Q: A leucine just behind the target's first methionine lies against both helices of this 70-residue minibinder. The target is 40S ribosomal protein S7 from Laurasiatheria.

Target sequence: MLLRMEIEVDGGRKAIIIFVPVPQLKSFQKIQVRLVRELEKKFSGKHVVFIAQRKDSAQANSKSRTKNKQKRPRSRTLTAVHDAILEDLVFPSEIVGKRIRVKLDGSRLIKVHLDKAQQNNVEHKVETFSGVYKKLTGKDVNFEFPEFQL

Starting binder: QNDEGDSPEAKRFKRRIEHYMLISMSLMIEFIENYDTMSEREYYRLNRRIRYANRRWDYYKRKLDEARAQ

Predicted starting complex, target first:
Amino acid sequence: MLLRMEIEVDGGRKAIIIFVPVPQLKSFQKIQVRLVRELEKKFSGKHVVFIAQRKDSAQANSKSRTKNKQKRPRSRTLTAVHDAILEDLVFPSEIVGKRIRVKLDGSRLIKVHLDKAQQNNVEHKVETFSGVYKKLTGKDVNFEFPEFQL
Amino acid sequence: QNDEGDSPEAKRFKRRIEHYMLISMSLMIEFIENYDTMSEREYYRLNRRIRYANRRWDYYKRKLDEARAQ
């Protein structure tokens, strides 16, 4: 079943998050570029993103405060889920690299490198992507476009 | 012009793809606008209609790709 969440991100912009079941993800991705274009025209001032419902992340999203019927995910499994959310979030853009920086206060910042071909079309959404990722995972992320490579 | 290489069959598939694309977009707008106020019956029905429209889109897209590969 599809779910909808609306959040406010830094800078006062609103984001509409559509959670799609994993079996439906590819079907949505095939139409997503056109669908998002029309949705953002209809809902001006808002960005629309599509994220797949993954079992561990959906349950961690506190659908219920009852006990989990399974153990907490191992950190490698949780990392894989968080990485997949990031890929969903930036689609149809591509992640070309990631780096983790540890700030002086001990907190972590993930630097995500996006394909530079989309820079002019995507850079206005990167604050939305950061806000959504923070809301869903609790992790801080920044997006960069890699420098020209020789 | 872009369709000059397509057979009559492929052109029919293209029209069906567009038809289900428009249905999917209309249903998604309804879903987003009414999410907080729709009944549970409306919610389940709308989810089924969206899933069906997307499956029809996929079917005709595959048929078009097959027709063009000939």
């Amino acid at each position: 079943m599809l779910l909808r969440m609306e959040i406010e991100v830094d800078g006062g912009r609103k984001a509409i998050i559509i959670f799609v079941p994993v079996p439906q993800l590819k079907s949505f991705q095939k139409i997503q570029v056109r669908l998002v274009r029309e949705l953002e025209k209809k809902f001006s001032g808002k960005h629309v993103v599509f994220i797949a419902q993954r079992k561990d992340s959906a349950q961690a999203n506190s659908k219920s405060r009852t006990k989990n019927k399974q153990k907490r995910p191992r950190s490698r499994t949780l990392t894989a889920v968080h990485d997949a959310i990031l890929e969903d979030l930036v689609f149809p853009s591509e992640i070309v690299g990631k780096r983790i920086r540890v700030k002086l206060d001990g907190s972590r910042l993930i630097k995500v490198h996006l394909d530079k071909a989309q820079q002019n079309n995507v850079e206005h959404k990167v604050e939305t992507f950061s806000g959504v990722y923070k809301k869903l995972t609790g992790k801080d992320v920044n997006f960069e476009f890699p420098e020209f490579q020789l | 012009q872009n369709d000059e290489g397509d057979s009559p069959e492929a052109k029919r598939f293209k029209r069906r793809i567009e038809h289900y694309m428009l249905i999917s977009m209309s249903l998604m707008i309804e879903f987003i606008e009414n999410y907080d106020t729709m009944s549970e019956r409306e919610y389940y029905r709308l989810n089924r209609r969206i899933r069906y429209a997307n499956r029809r889109w996929d079917y005709y897209k595959r048929k078009l790709d097959e027709a063009r590969a000939q």

How do they fit together?

A: Structures and effects alike come from computation, not experiment. That leucine is the target's Leu2. The binder's first helix runs from target Arg34 past Leu35 and Leu39 to Lys42 and Phe43, also covering Leu2 to Arg4. Its second helix meets target Met1, Leu2 and the helical stretch from Gln24 to Ile31. Each mutant is compared with its parent, the best design so far.

Q: True or false: E33D with Y35H would boost the binder's affinity.

A: False; predicted affinity drops sharply. In the parent, binder Glu33 forms a salt bridge with target Lys42 and touches Phe43, while binder Tyr35 lies against target Leu3 and Arg4. Both replacements are smaller, but the mutant cannot be placed reliably, and neither change can be singled out.

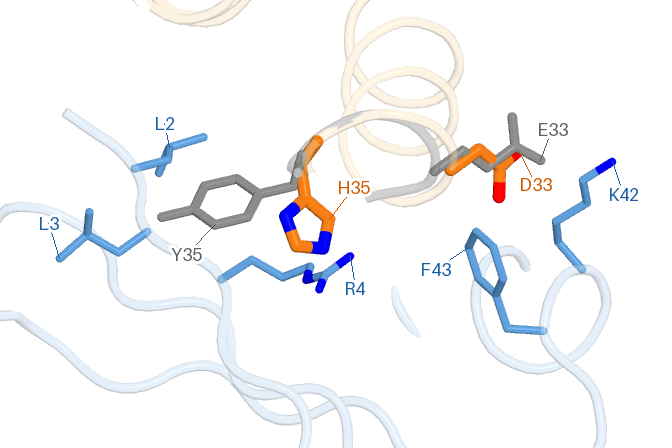
Y35H and E33D overlaid on the parent's pose, with old side chains gray, new ones orange, and target Leu3, Arg4, Lys42 and Phe43 blue. These views use one predicted model apiece and draw its polar contacts as dashes; the text goes by what most predictions agree on, which may be fewer bonds.

Q: Can you tell me whether R51A improves or worsens binding?

A: It worsens predicted binding. Binder Arg51, on the second helix, rests against target Gln24, which the short alanine hardly reaches.

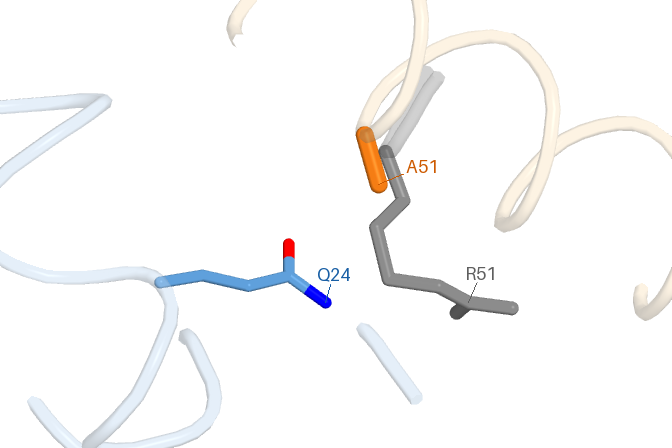
R51A beside target Gln24.

Q: Does N2A with L22K improve binding, or is it a liability?

A: It improves predicted binding, and this mutant becomes the parent. Binder position 2, in a loop, makes no lasting target contact either way. On the first helix, Leu22 only grazes target Arg34, and Lys22 has no stable partner there. The contacts don't explain the gain.

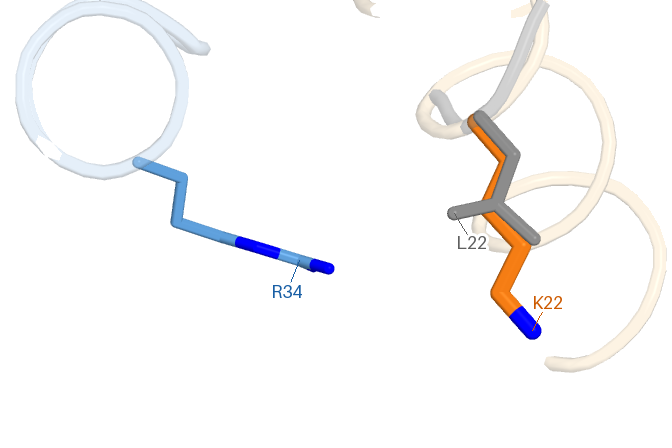
L22K with target Arg34.

Q: Is the mutant with F31R and D58N going to bind worse?

A: Yes, far worse in the prediction, with no dependable pose. The parent's Phe31 covers target Leu2, Leu3 and Arg4, and its Asp58 bonds to target Ser27 and Lys30. A positive charge near Arg4 could hurt, as could removing the negative charge facing Lys30.

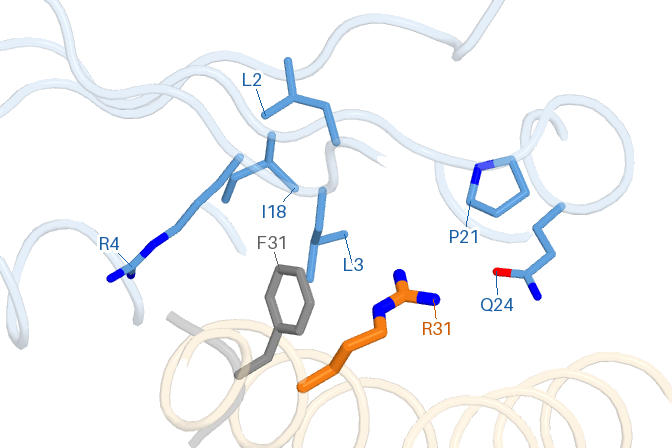
F31R with target residues including Leu2, Leu3, Arg4 and Ile18.

Q: Hypothetically, would I29L with Y35T make binding worse or better?

A: Much worse, as modelled, and no trustworthy pose emerges. Binder Ile29 sits against target Lys42 and Phe43 in the parent. Leucine branches differently, and threonine removes the ring covering target Leu3 and Arg4; either could be responsible.

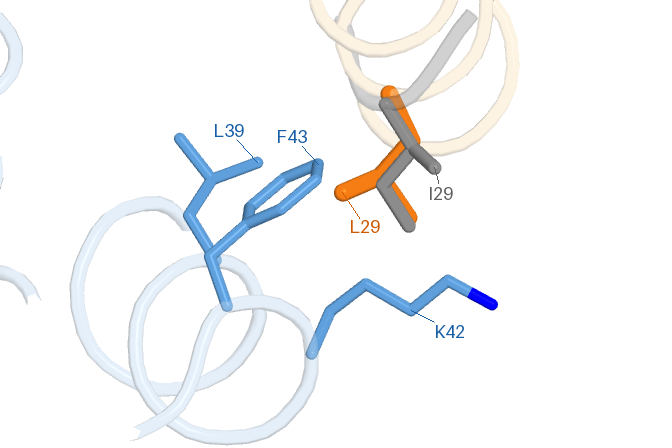
I29L overlaid on the parent's pose, with target Leu39, Lys42 and Phe43.

Q: Can the Y35K mutant out-bind the parent?

A: No, it is predicted to fall far short. This change alone leaves the binder without a reliable pose. Histidine, threonine and lysine at binder position 35 all accompany large losses, suggesting that target Leu3 and Arg4 favor tyrosine's broad ring.

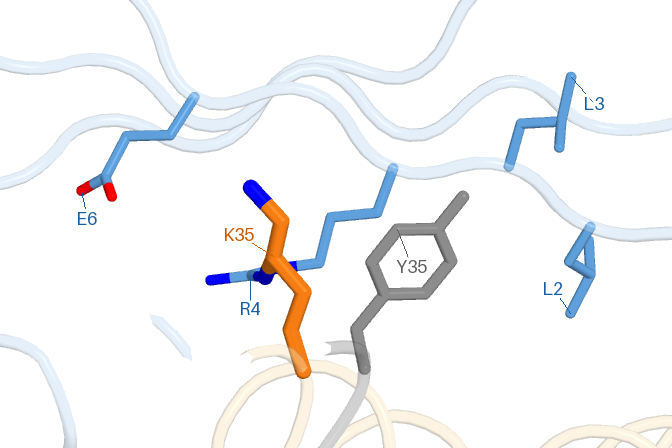
Y35K with target Leu2, Leu3, Arg4 and Glu6.

Q: True or false: N54L would raise affinity.

A: True, predicted affinity goes up, and N54L joins N2A and L22K in the parent. Binder Asn54, on the second helix, only brushes target Ser27, Phe28 and Ile31, whereas leucine settles against them. Covering this largely nonpolar patch probably outweighs the loss of binder Asp58's hydrogen bond to Ser27.

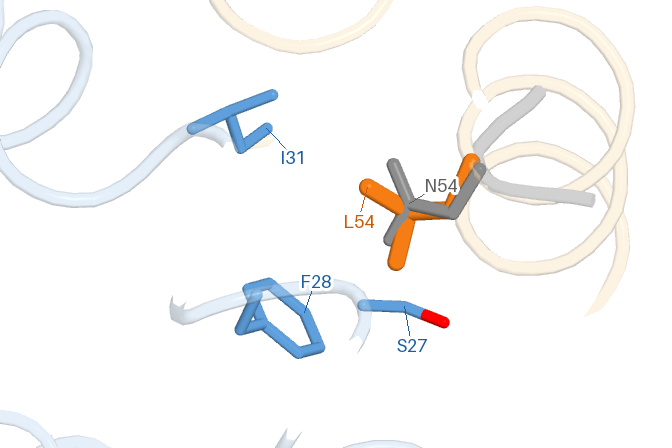
N54L with target Ser27, Phe28 and Ile31.

Q: Does K14A improve or worsen binding?

A: Neither; it looks neutral in the prediction, so the parent stays. Neither lysine nor alanine at this first-helix position keeps in contact with the target.

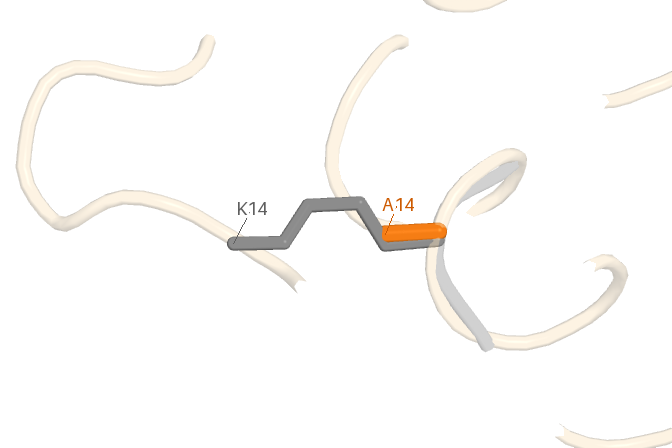
K14A, with no target residue near enough to draw.

Q: Do S24A and K61W improve binding, or are they a liability?

A: They are a predicted liability. Binder residue 24 skims target Ile31 as serine or alanine, and residue 61 has no steady target partner in either form. Binder Met21 loses touch with target Leu35, so the effect may be indirect.

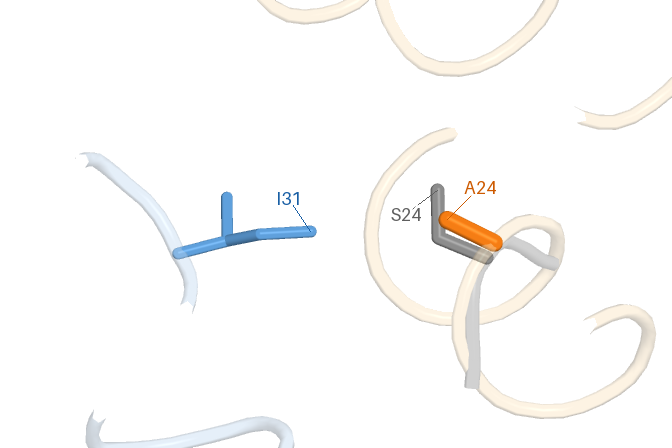
S24A beside target Ile31.

Q: Is E33V with K61W going to bind worse?

A: Yes, the computed binding is far worse. Binder Val33 still touches target Phe43 but cannot form the salt bridge to Lys42. Binder Trp61 gains no lasting contact, and Leu54 slips off target Ser27. The missing charge may matter, but this pair doesn't isolate it.

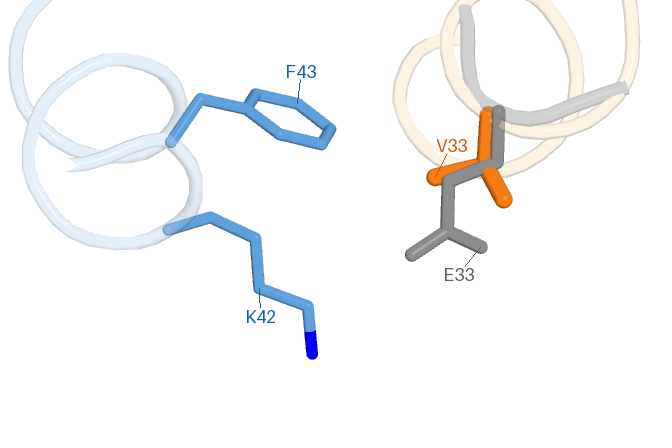
E33V with target Lys42 and Phe43.

Q: Would M21A with E33V make the binder worse or better?

A: Worse, by a large predicted margin. Binder Met21 spans target Ile31, Arg34 and Leu35, and alanine gives all that up. The bridge to target Lys42 also goes, and binder Met25 leaves target Glu38, thinning contact along the first helix.

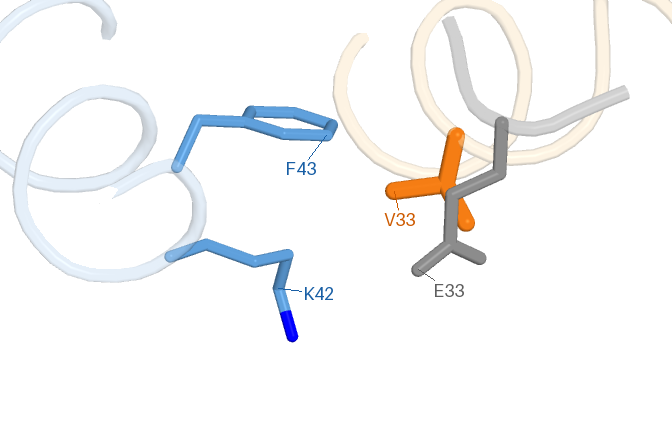
E33V near target Lys42 and Phe43.

Q: Can W57F out-bind the parent?

A: No, its predicted binding falls short. Binder Phe57 meets target Lys30 and Ile31 as tryptophan does, though the smaller ring probably covers them less fully. Binder Asp58 regains its hydrogen bond to target Ser27, while binder Met21 loses target Leu35.

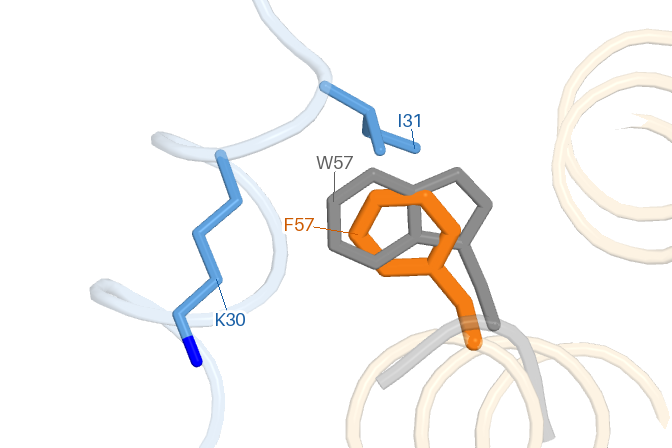
W57F with target Lys30 and Ile31.

Q: True or false: combining E33V and W57F would boost affinity.

A: False; modelled affinity goes down. Binder Val33 touches target Lys42 and Phe43 without the salt bridge, and Phe57 keeps tryptophan's partners. Elsewhere, contacts are traded: binder Ile50 and Lys61 reach target Phe28 and Lys30 respectively, for example, while binder Phe31 loses target Arg4 and binder Leu54 loses target Ile31.

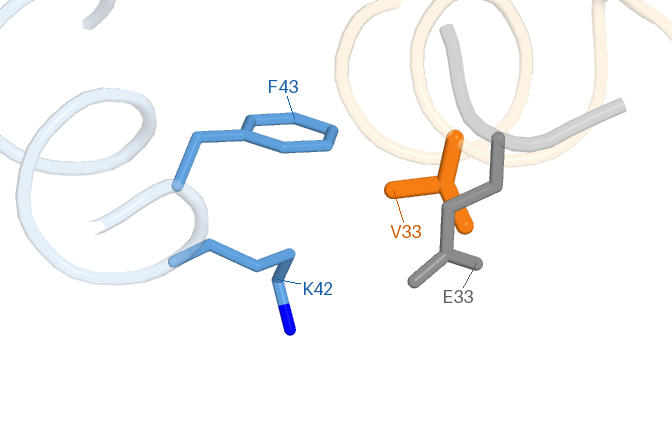
E33V alongside target Lys42 and Phe43.

Q: Can you tell me whether M21A with I32A helps or hurts?

A: It hurts predicted binding. Binder Ala21 scarcely reaches target Ile31 and Arg34. Binder Ile32 nestles among target Ile18, Leu39 and Phe43, of which alanine retains only Phe43, though the backbone hydrogen bond to target Arg4 survives. Both changes remove nonpolar contact, a plausible cause.

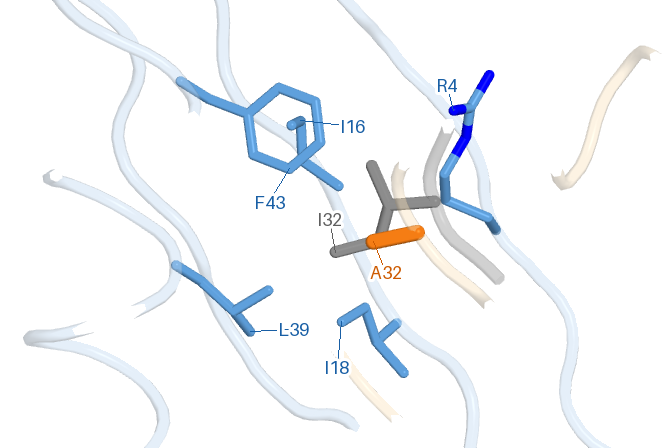
I32A with target Arg4, Ile16, Ile18, Leu39 and Phe43.

Q: Is M28A an improvement or a liability?

A: A severe liability, by prediction. Binder Met28 reaches from the first helix into a hydrophobic cluster of target Leu2, Phe28, Leu35 and Phe50. Alanine keeps only Leu35, probably leaving a hollow that the long, flexible methionine fills.

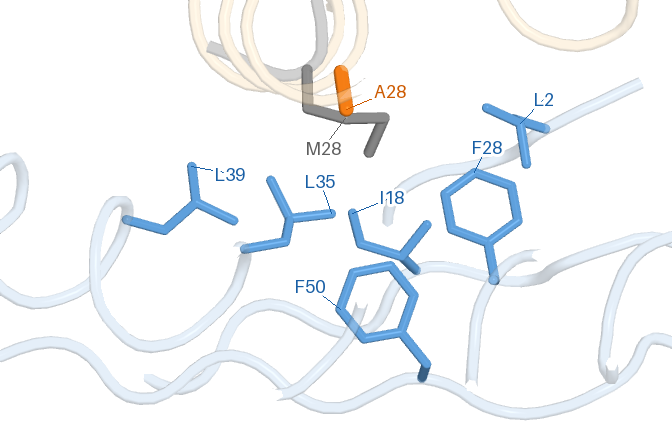
M28A with target residues including Leu2, Phe28, Leu35 and Phe50.

Q: Will the mutant with I29V and F31V bind worse?

A: Yes, it is expected to bind far worse. Binder Val29 keeps target Lys42 and swaps Phe43 for Leu39, while binder Val31 loses the ring's hold on target Leu2, Leu3 and Arg4. Binder Met28 also loses target Phe50, and binder Glu33 its salt bridge. The missing ring is a likely contributor, though not isolated.

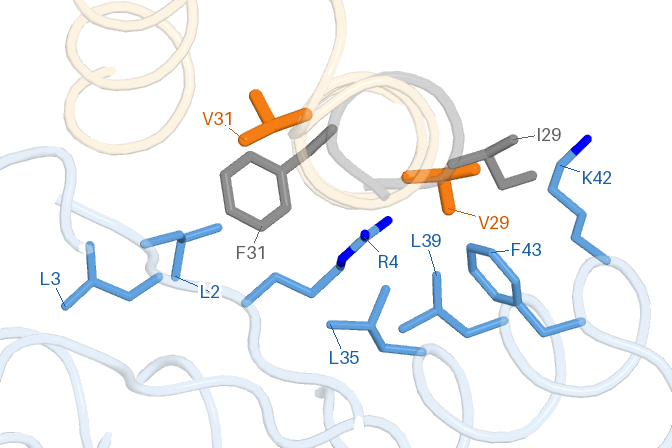
I29V and F31V with target residues including Leu2, Arg4, Leu39, Lys42 and Phe43.

Q: Hypothetically, would I32A alone be worse or better for binding?

A: Far worse, as computed. Alanine again keeps the backbone bond to target Arg4 but loses Ile18 and Leu39, suggesting that hydrophobic bulk matters here. Binder Met21 and Met25 also lose target Leu35 and Glu38 respectively. The contacts leave unexplained why the loss is milder alongside M21A.

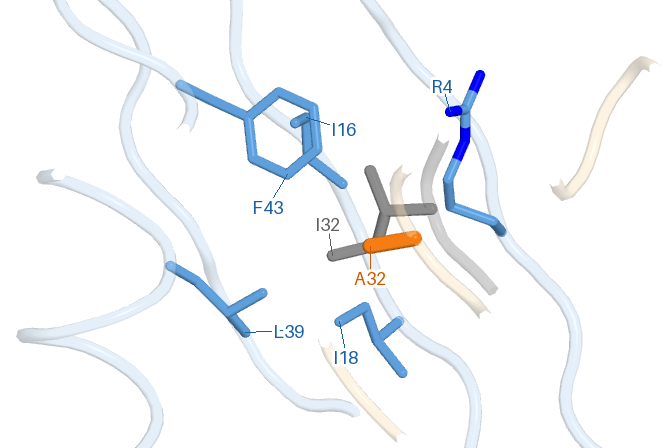
I32A among target Arg4, Ile16, Ile18, Leu39 and Phe43.

Q: Can R51A out-bind the parent now that it carries N2A, L22K and N54L?

A: No, it roughly ties in the prediction and is not kept. Alanine again gives up most of the contact with target Gln24. Since the same change harms the starting design, arginine's value seems to depend on the rest of the binder.

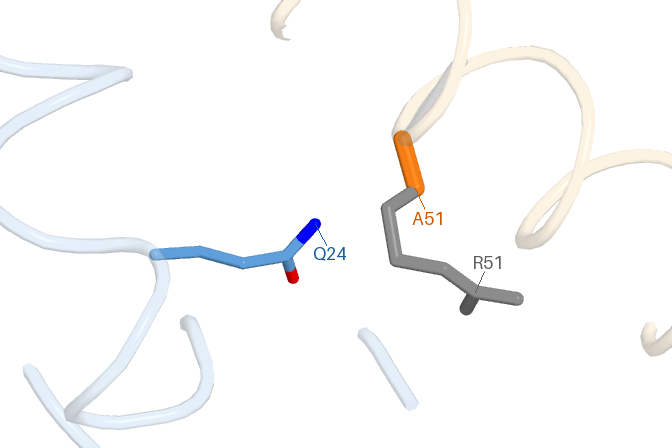
R51A with target Gln24.

Q: True or false: K61W alone would boost affinity.

A: False; predicted affinity falls steeply. Neither side chain holds a target contact, and binder Met21's loss of target Leu35 hardly explains so large a drop. This change could therefore account for the losses when it is paired with S24A or E33V.

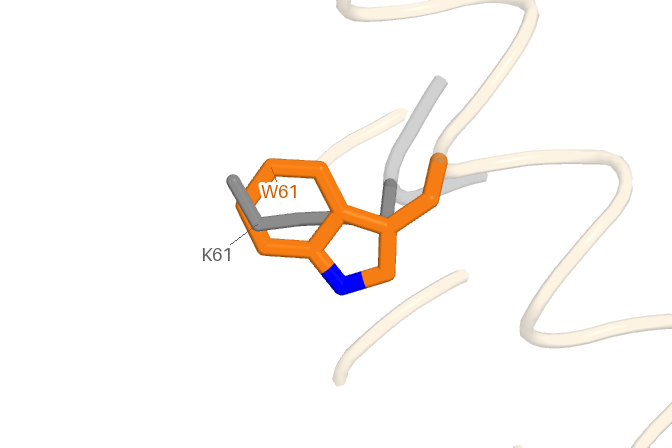
K61W, with no target residue close enough to show.

Q: Which design comes out best overall?

A: The one carrying N2A, L22K and N54L. It is predicted to bind better than the start, with a confidently modelled interface.

Its sequence: QADEGDSPEAKRFKRRIEHYMKISMSLMIEFIENYDTMSEREYYRLNRRIRYALRRWDYYKRKLDEARAQ

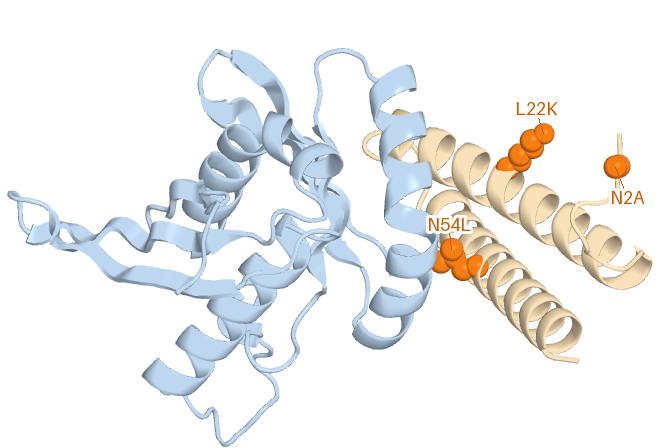
The whole final complex, with the target pale blue, the binder pale orange and the side chains that differ from the start as orange spheres.

Q: What does this target want from a binder?

A: The predictions favor large nonpolar side chains on both helices. On the binder's first helix, that means Met28 in the cluster around target Phe28 and Phe50, Ile32 against target Ile18 and Leu39, and Tyr35 over target Leu3 and Arg4. On the second, it means leucine at 54 against target Phe28 and Ile31, and tryptophan at 57 across target Lys30 and Ile31.

Binder Phe31, Met21 and Glu33 also look worth keeping, though that evidence comes only from paired changes. Around the nonpolar core, the best design pairs its acidic Glu18, Glu33, Asp36 and Asp58 with target Arg34, Lys42, Arg4 and Lys30 respectively.

The predictions argue against shrinking the binder's hydrophobic anchors, replacing the rings near target Arg4 with positive charges, and placing tryptophan at binder position 61, where it adds bulk without gaining a steady contact.